Side-chain substitutions in a nanobody against an Oxalobacteraceae cupin protein

The target was the (S)-ureidoglycine aminohydrolase cupin domain-containing protein from Oxalobacteraceae.

Target sequence: MTTATIISYAEIQPDISVRQPDPEMRVKGAPQRTTRSYFVDPSFGLSSGIWSAETGAYKISMAASKHEFFHILTGKVEISCDSTGAVKSFGPGDTGIIPPGFKGMFEILENASKFYVVTDRNI

Starting nanobody, numbered sequentially along the chain: EVQLVESGGGLVQPGRSLTLSCAASGFTVSTAVMGWYRQAPGKQRELVAAIEGRYTGYADSVKGRFTISRDNAKNSIYLQMNSLRPEDTALYYCAARLDIFESTIYWGQGTQVTVSS

In silico complex, binder last:
């Protein structure tokens, strides 16, 4: 019998990956993005951790099955919507959701980090 | 160019085992979200197992019978399928998402598994 316990990120060594946006998605520069993955449950399509990135900009296209929750820890980012042209800015302490089907641009204005939770009914 | 090539499917009797393999090229499996999907005739494609970093997850219908694994040196993932049942009959696909923040899923061509007497 497995007993569920509270998991603290402070007690976990994250899995770290580093990746630039795919070339066709780049808008400004080729910002290096570092993902520190703390907790993942692939059975539930749940991924969580701390992401950080250099300045730059790239296109984003959110799958219909996917949500991203984020909370900015450091830096400054802007997310713009392709269909409306609207731009929202986020700095430390700001929280947002990128909803399913969203298409737009993610710009890192100052080297930034965010706490994230991504859910996806697919992988 | 990203490619996923599945192998190891076949016809087996109920209760037997099979191992599926998926060789990846054009990206590194260790940093990707990798998974196995299956699709039976007339059914929707469903996630069977996934591996992301050190974490694995399974559909309830296969938990305890199937094991996903990764070999970084061979840039490959595997699905060990034990105690196979007729309802496991399906076309099995390897799938990859190179980064959790990207929407593109890359698919293999699939390998058929048929479980019958």
């Amino acid at each position: 019998m497995t007993t569920a316990t509270i998991i603290s990120y402070a007690e976990i060594q994250p899995d770290i990956s580093v990746r630039q946006p795919d070339p066709e998605m780049r808008v400004k520069g080729a910002p290096q993005r570092t993902t520190r993955s703390y907790f993942v449950d692939p059975s539930f399509g749940l991924s969580s951790g701390i992401w950080s990135a250099e300045t730059g900009a790239y296109k984003i296209s959110m799958a219909a099955s996917k949500h991203e929750f984020f909370h900015i820890l450091t830096g400054k980012v802007e997310i713009s919507c392709d269909s409306t042209g609207a731009v929202k800015s986020f700095g430390p302490g700001d929280t947002g959701i990128i909803p399913p089907g969203f298409k737009g641009m993610f710009e890192i204005l100052e080297n930034a980090s965010k706490f994230y939770v991504v859910t996806d009914r697919n992988i | 160019e990203v490619q996923l090539v599945e192998s190891g499917g076949g016809l087996v009797q109920p209760g037997r085992s099979l191992t599926l393999s998926c060789a990846a090229s054009g990206f590194t499996v260790s940093t990707a979200v990798m998974g196995w999907y299956r699709q039976a005739p007339g059914k929707q494609r469903e996630l069977v197992a996934a591996i992301e970093g050190r974490y694995t997850g399974y559909a309830d219908s296969v938990k305890g019978r199937f094991t996903i694994s990764r070999d970084n040196a061979k840039n490959s993932i595997y699905l060990q399928m034990n105690s196979l049942r007729p309802e496991d009959t399906a076309l099995y696909y390897c799938a990859a998402r190179l980064d959790i923040f990207e929407s593109t899923i890359y698919w293999g061509q699939g390998t058929q598994v048929t479980v019958s007497s």

All structures and outcomes described here were predicted rather than measured, and real binding may differ.

1. The first candidate, R54W, replaced a CDR2 arginine that formed a salt bridge with target D15 and hydrogen-bonded to the backbone of target Q13. The substitution seemed to diminish predicted affinity. Tryptophan only grazed D15, and binder S103 lost contact with target A63. The missing polar bonds, the bulky ring or both may have been responsible.

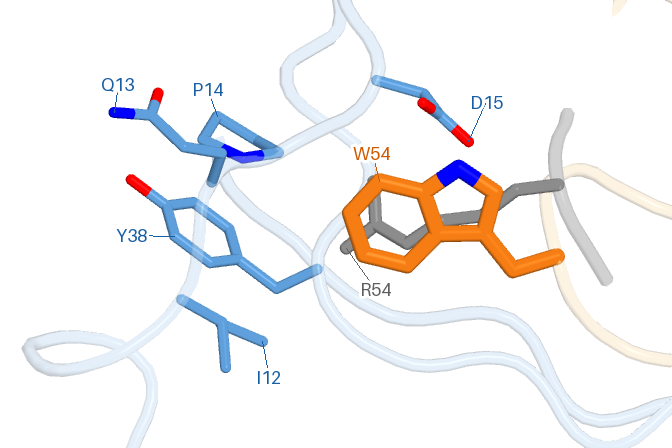
R54W near target Q13 and D15, with the old side chain gray, the new one orange and target residues blue. The close-ups each come from a single predicted structure, whose polar contacts are dashed; the text follows the consensus of the predictions, so the two can differ.

2. R54K/F101R changed the same arginine along with CDR3's F101, which lay against target W51, E68, K114, Y116 and V118. Were the binder to take on both, the expected result would be a large loss of binding. No reliable arrangement of the complex emerged, so contacts could not explain the loss, although a charge in that partly aromatic site was a plausible cause.

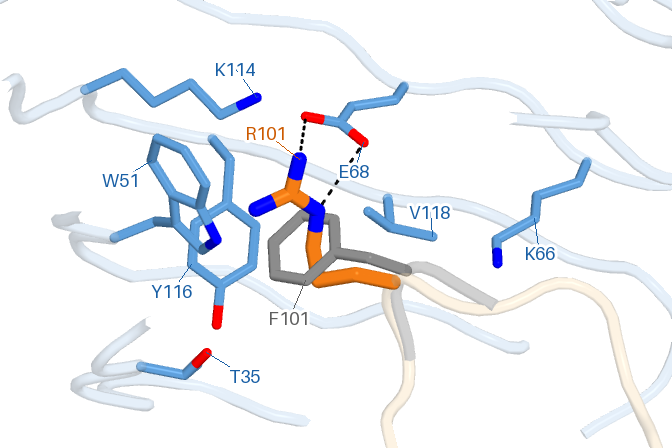
F101R among target W51, E68, K114, Y116 and V118.

3. A50P/R54L altered two CDR2 residues: A50, marginally touching target P42 and I123, and R54, paired with target D15. In simulations, this variant was predicted to bind about as favorably as the baseline, which remained the starting sequence. Proline rested against P42, while leucine scarcely reached D15. The salt bridge was apparently either dispensable or offset by the proline.

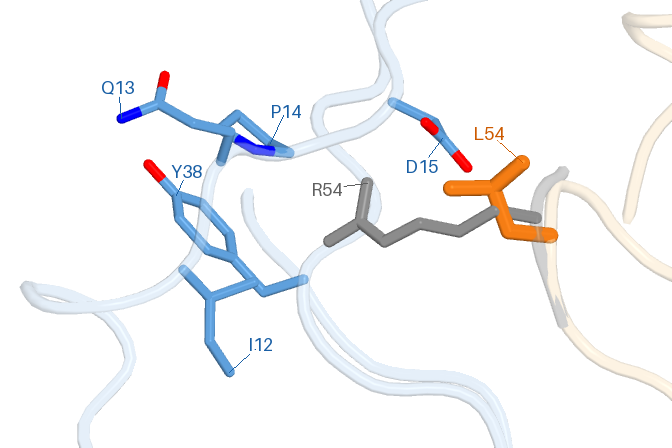
R54L beside target Q13 and D15.

4. In G35I/Y58M, the original CDR1 glycine had grazed target I123, and the CDR2 tyrosine had bonded through its backbone to target S43. Predicted binding for the pair was lower. Isoleucine met I123, but binder V33 lost its contact there, binder Y37 and R97 lost their hydrogen bonds to it, and methionine lacked the S43 bond. Crowding around I123 may have contributed.

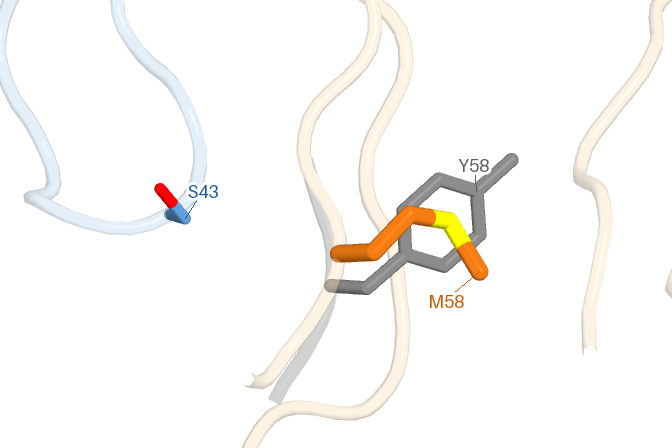
Y58M beside target S43.

5. E52R/G57H replaced a CDR2 glutamate that touched target V40 and hydrogen-bonded to target S47, and a glycine skirting target P42 and S43. With both introduced, computed affinity fell. Histidine gained a bond to S43, whereas arginine kept V40 but lost S47. That loss, with contacts shed elsewhere, possibly outweighed the gain.

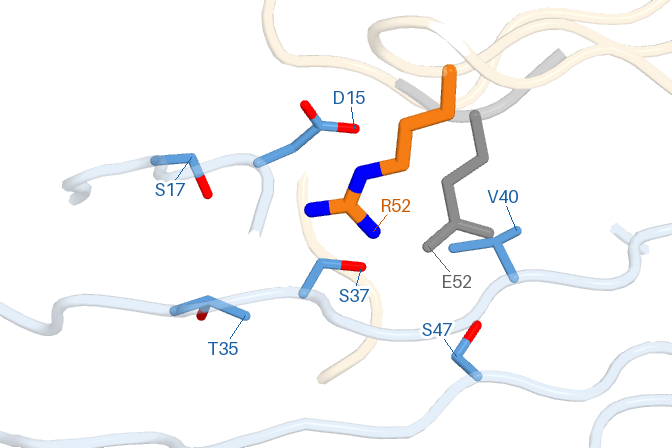
E52R near target S37, V40 and S47.

6. E102D shortened a CDR3 glutamate that formed a salt bridge with target R33, bonded through its backbone to target K66 and lay near the like-charged target D22. It appeared to leave predicted affinity intact and was not retained. Aspartate paired with target R19 instead of R33, probably an even exchange.

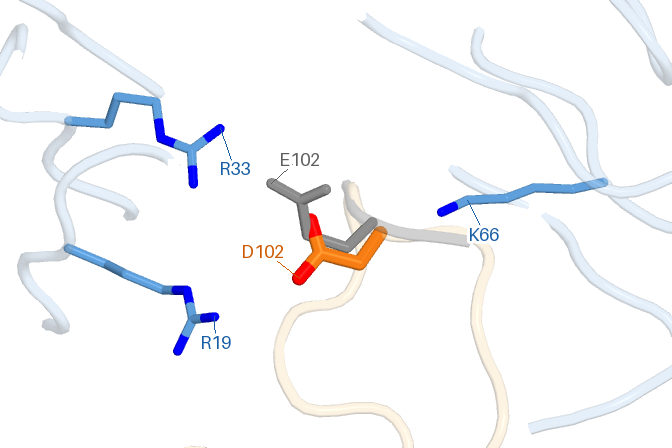
E102D with target R19, R33 and K66.

7. E102D/S103A repeated that shortening and replaced the adjacent serine, which hydrogen-bonded to the backbones of target S61 and A63. The expected result was improved binding, and the pair entered the baseline. Aspartate now bridged both target R19 and R33, alanine lay against S61, and binder framework residue Y37 gained a bond to target N122. Since E102D alone had been neutral, releasing the serine's bonds may have let the loop engage both arginines.

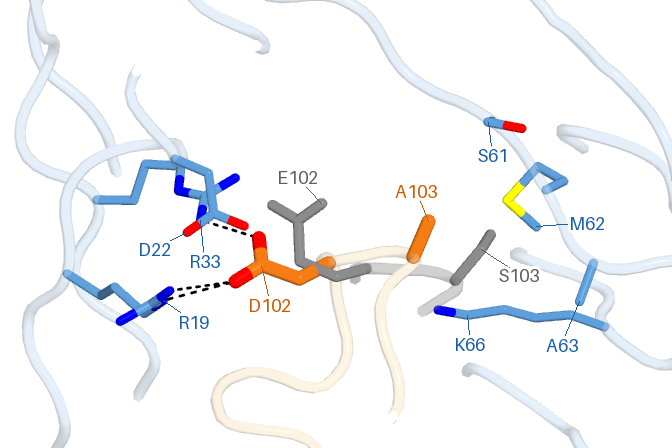
E102D/S103A with target R19, R33, S61 and A63.

8. E52Q neutralized the CDR2 glutamate that contacted target V40 and S47. In simulations, the variant was predicted to bind more favorably than the baseline, which it replaced. Glutamine preserved both interactions, so the contacts did not explain the gain. A neutral amide may have been easier to bury beside valine than a carboxylate.

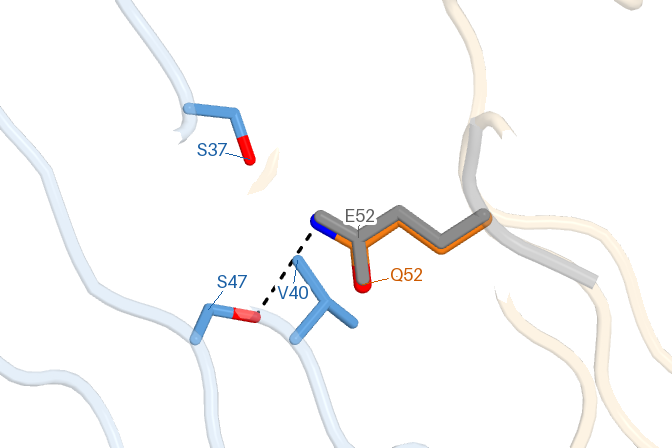
E52Q near target S37, V40 and S47.

9. A50W/Q52L enlarged the alanine bordering target P42 and I123 and removed the amide bonded to target S47. For this pair, modelled binding was much lower. Tryptophan pressed against target V40, P42 and I123, leucine lost the S47 bond, and binder Y55 lost its hold on target Y38 and P42. Both crowding and the missing polar group could have unsettled CDR2.

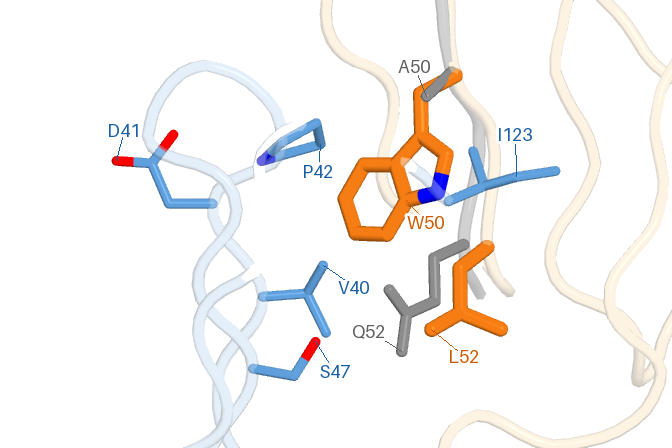
A50W/Q52L with target V40, P42, S47 and I123.

10. G53K/D99E changed a CDR2 glycine at the edge of target D15 and a CDR3 aspartate lying against target R19. With these introduced, predicted affinity fell sharply. Lysine contacted D15 and glutamate added bonds to target R33 and T35, but binder Q52 and R54 lost their respective hydrogen bonds to target S47 and Q13. The longer side chains may have made their contacts by displacing CDR2.

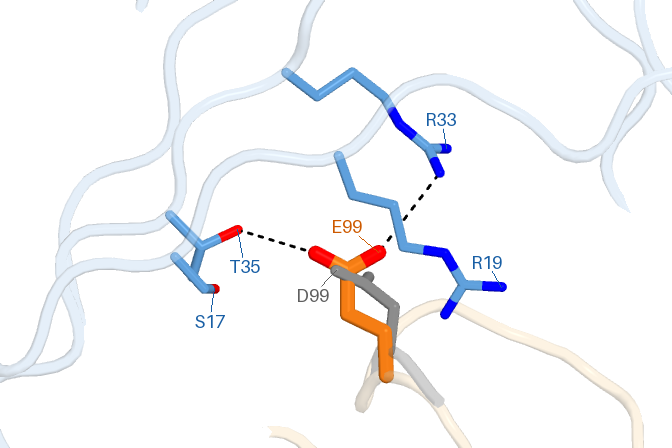
D99E near target R19, R33 and T35.

11. A95Y replaced an alanine at the base of CDR3 that only brushed target I123. It seemed to diminish computed affinity greatly. Tyrosine found no stable partner on the target, while binder V33 and L47 lost contact with I123. The ring probably disturbed the surface that received this terminal residue.

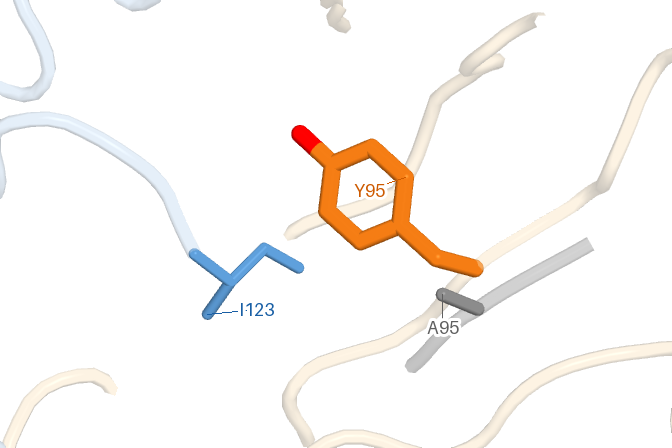
A95Y near target I123.

12. D102E restored glutamate where aspartate bridged target R19 and R33. Were the binder to revert in this way, a loss of binding would be expected. Both salt bridges survived, but binder T31, L98 and F101 lost contact with target S17, R19 and K114, respectively. With alanine at 103, the shorter acid apparently fitted better.

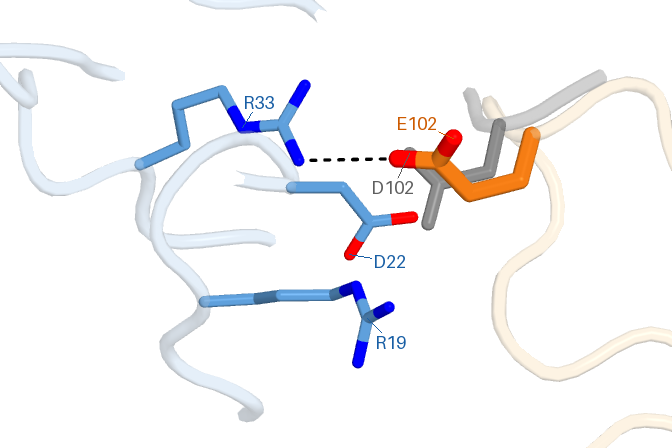
D102E with target R19, D22 and R33.

13. R97K exchanged a CDR3 arginine that paired with target D120, held target I123 and lay near the positive target K66. The variant was expected to bind about as favorably as the baseline and was not adopted. Lysine kept the I123 interactions without the D120 salt bridge, suggesting that this bridge contributed little.

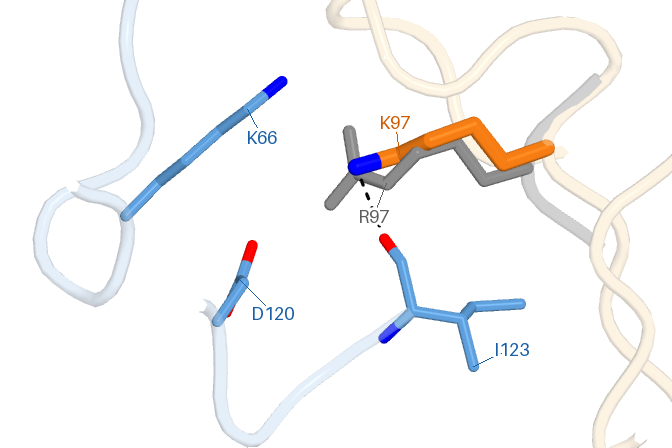
R97K with target K66, D120 and I123.

14. G53N/A103H replaced the glycine bordering target D15 and the alanine resting against target S61. Predicted binding was higher, and both were carried forward. Asparagine contacted D15 and hydrogen-bonded to target S37, while histidine kept S61 and reached target M25. Either could have supplied the gain, which came despite binder R97 losing its bridge to target D120.

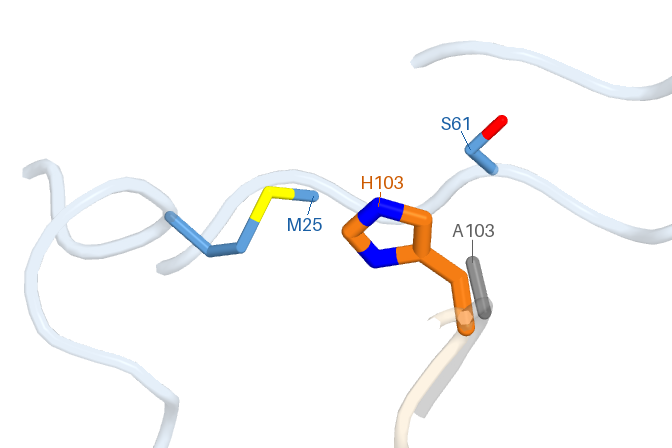
A103H beside target M25 and S61.

15. S30R changed a CDR1 serine that had no consistent contact with the target. With it introduced, modelled affinity held steady, and the baseline stood. Arginine merely grazed target I16, probably too peripheral a contact to matter.

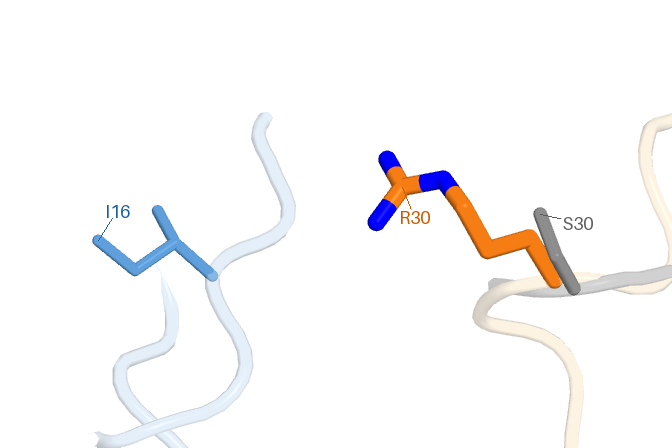
S30R near target I16.

16. D102E/H103E altered the aspartate bridging target R19 and R33 and the histidine touching target M25 and S61. The pair appeared to reduce predicted affinity. E102 lost R19, and E103 bonded to S61 but lost M25. Either loss may have mattered, and lengthening residue 102 had already been unfavorable alone.

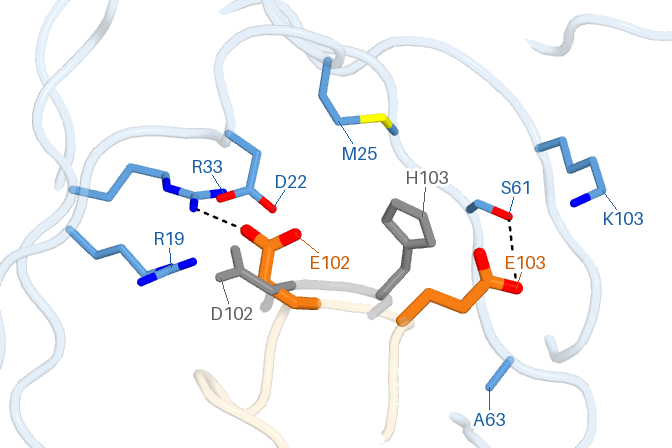
D102E/H103E with target R19, M25, R33 and S61.

17. F101H replaced the phenylalanine seated against target W51, E68, K114 and Y116. The expected result was weaker binding. Histidine kept W51 and Y116 but lost E68 and K114, suggesting that a smaller, more polar ring filled this site less well.

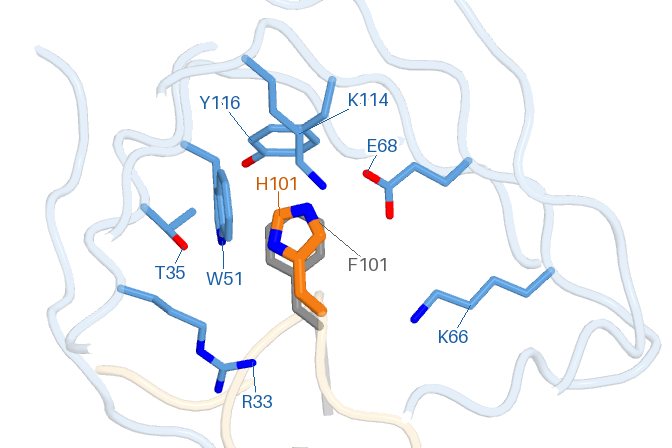
F101H among target W51, E68, K114 and Y116.

The best design was candidate 14, which carried E52Q/G53N/E102D/S103H relative to the start. It was predicted to bind far better than the starting nanobody, and its interface was modelled with confidence.

Final sequence: EVQLVESGGGLVQPGRSLTLSCAASGFTVSTAVMGWYRQAPGKQRELVAAIQNRYTGYADSVKGRFTISRDNAKNSIYLQMNSLRPEDTALYYCAARLDIFDHTIYWGQGTQVTVSS

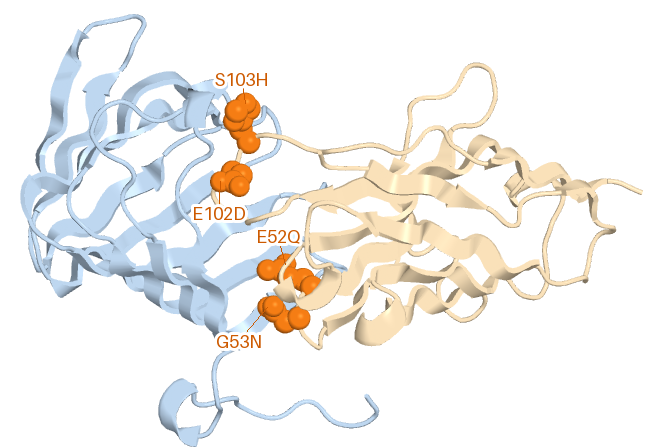
The final complex, with the target pale blue, the binder pale orange and side chains that differ from the start as orange spheres.

The predictions favored a binder that engaged three regions of this target. In CDR3, they preferred phenylalanine at 101 against target W51 and Y116, and a short acid at 102 reaching target R19 and R33, accompanied by alanine or histidine at 103. In CDR2, they preferred a neutral amide at 52 bonded to target S47, with Y55 retained against target V40 and P42 and R54 beside target D15. Asparagine at 53 and histidine at 103 were favored as a pair. Finally, binder V33, Y37, L47 and a basic residue at 97 held the target's terminal I123.

The predictions disfavored tryptophan at 54, histidine at 101 and candidates that placed bulky residues near target I123, at binder positions 35, 50 or 95, although only position 95 was tested alone. They also disfavored the pairs that brought positive charge to 52, 53 or 101, and added contacts generally did not compensate for disturbing the hydrogen bonds of CDR2.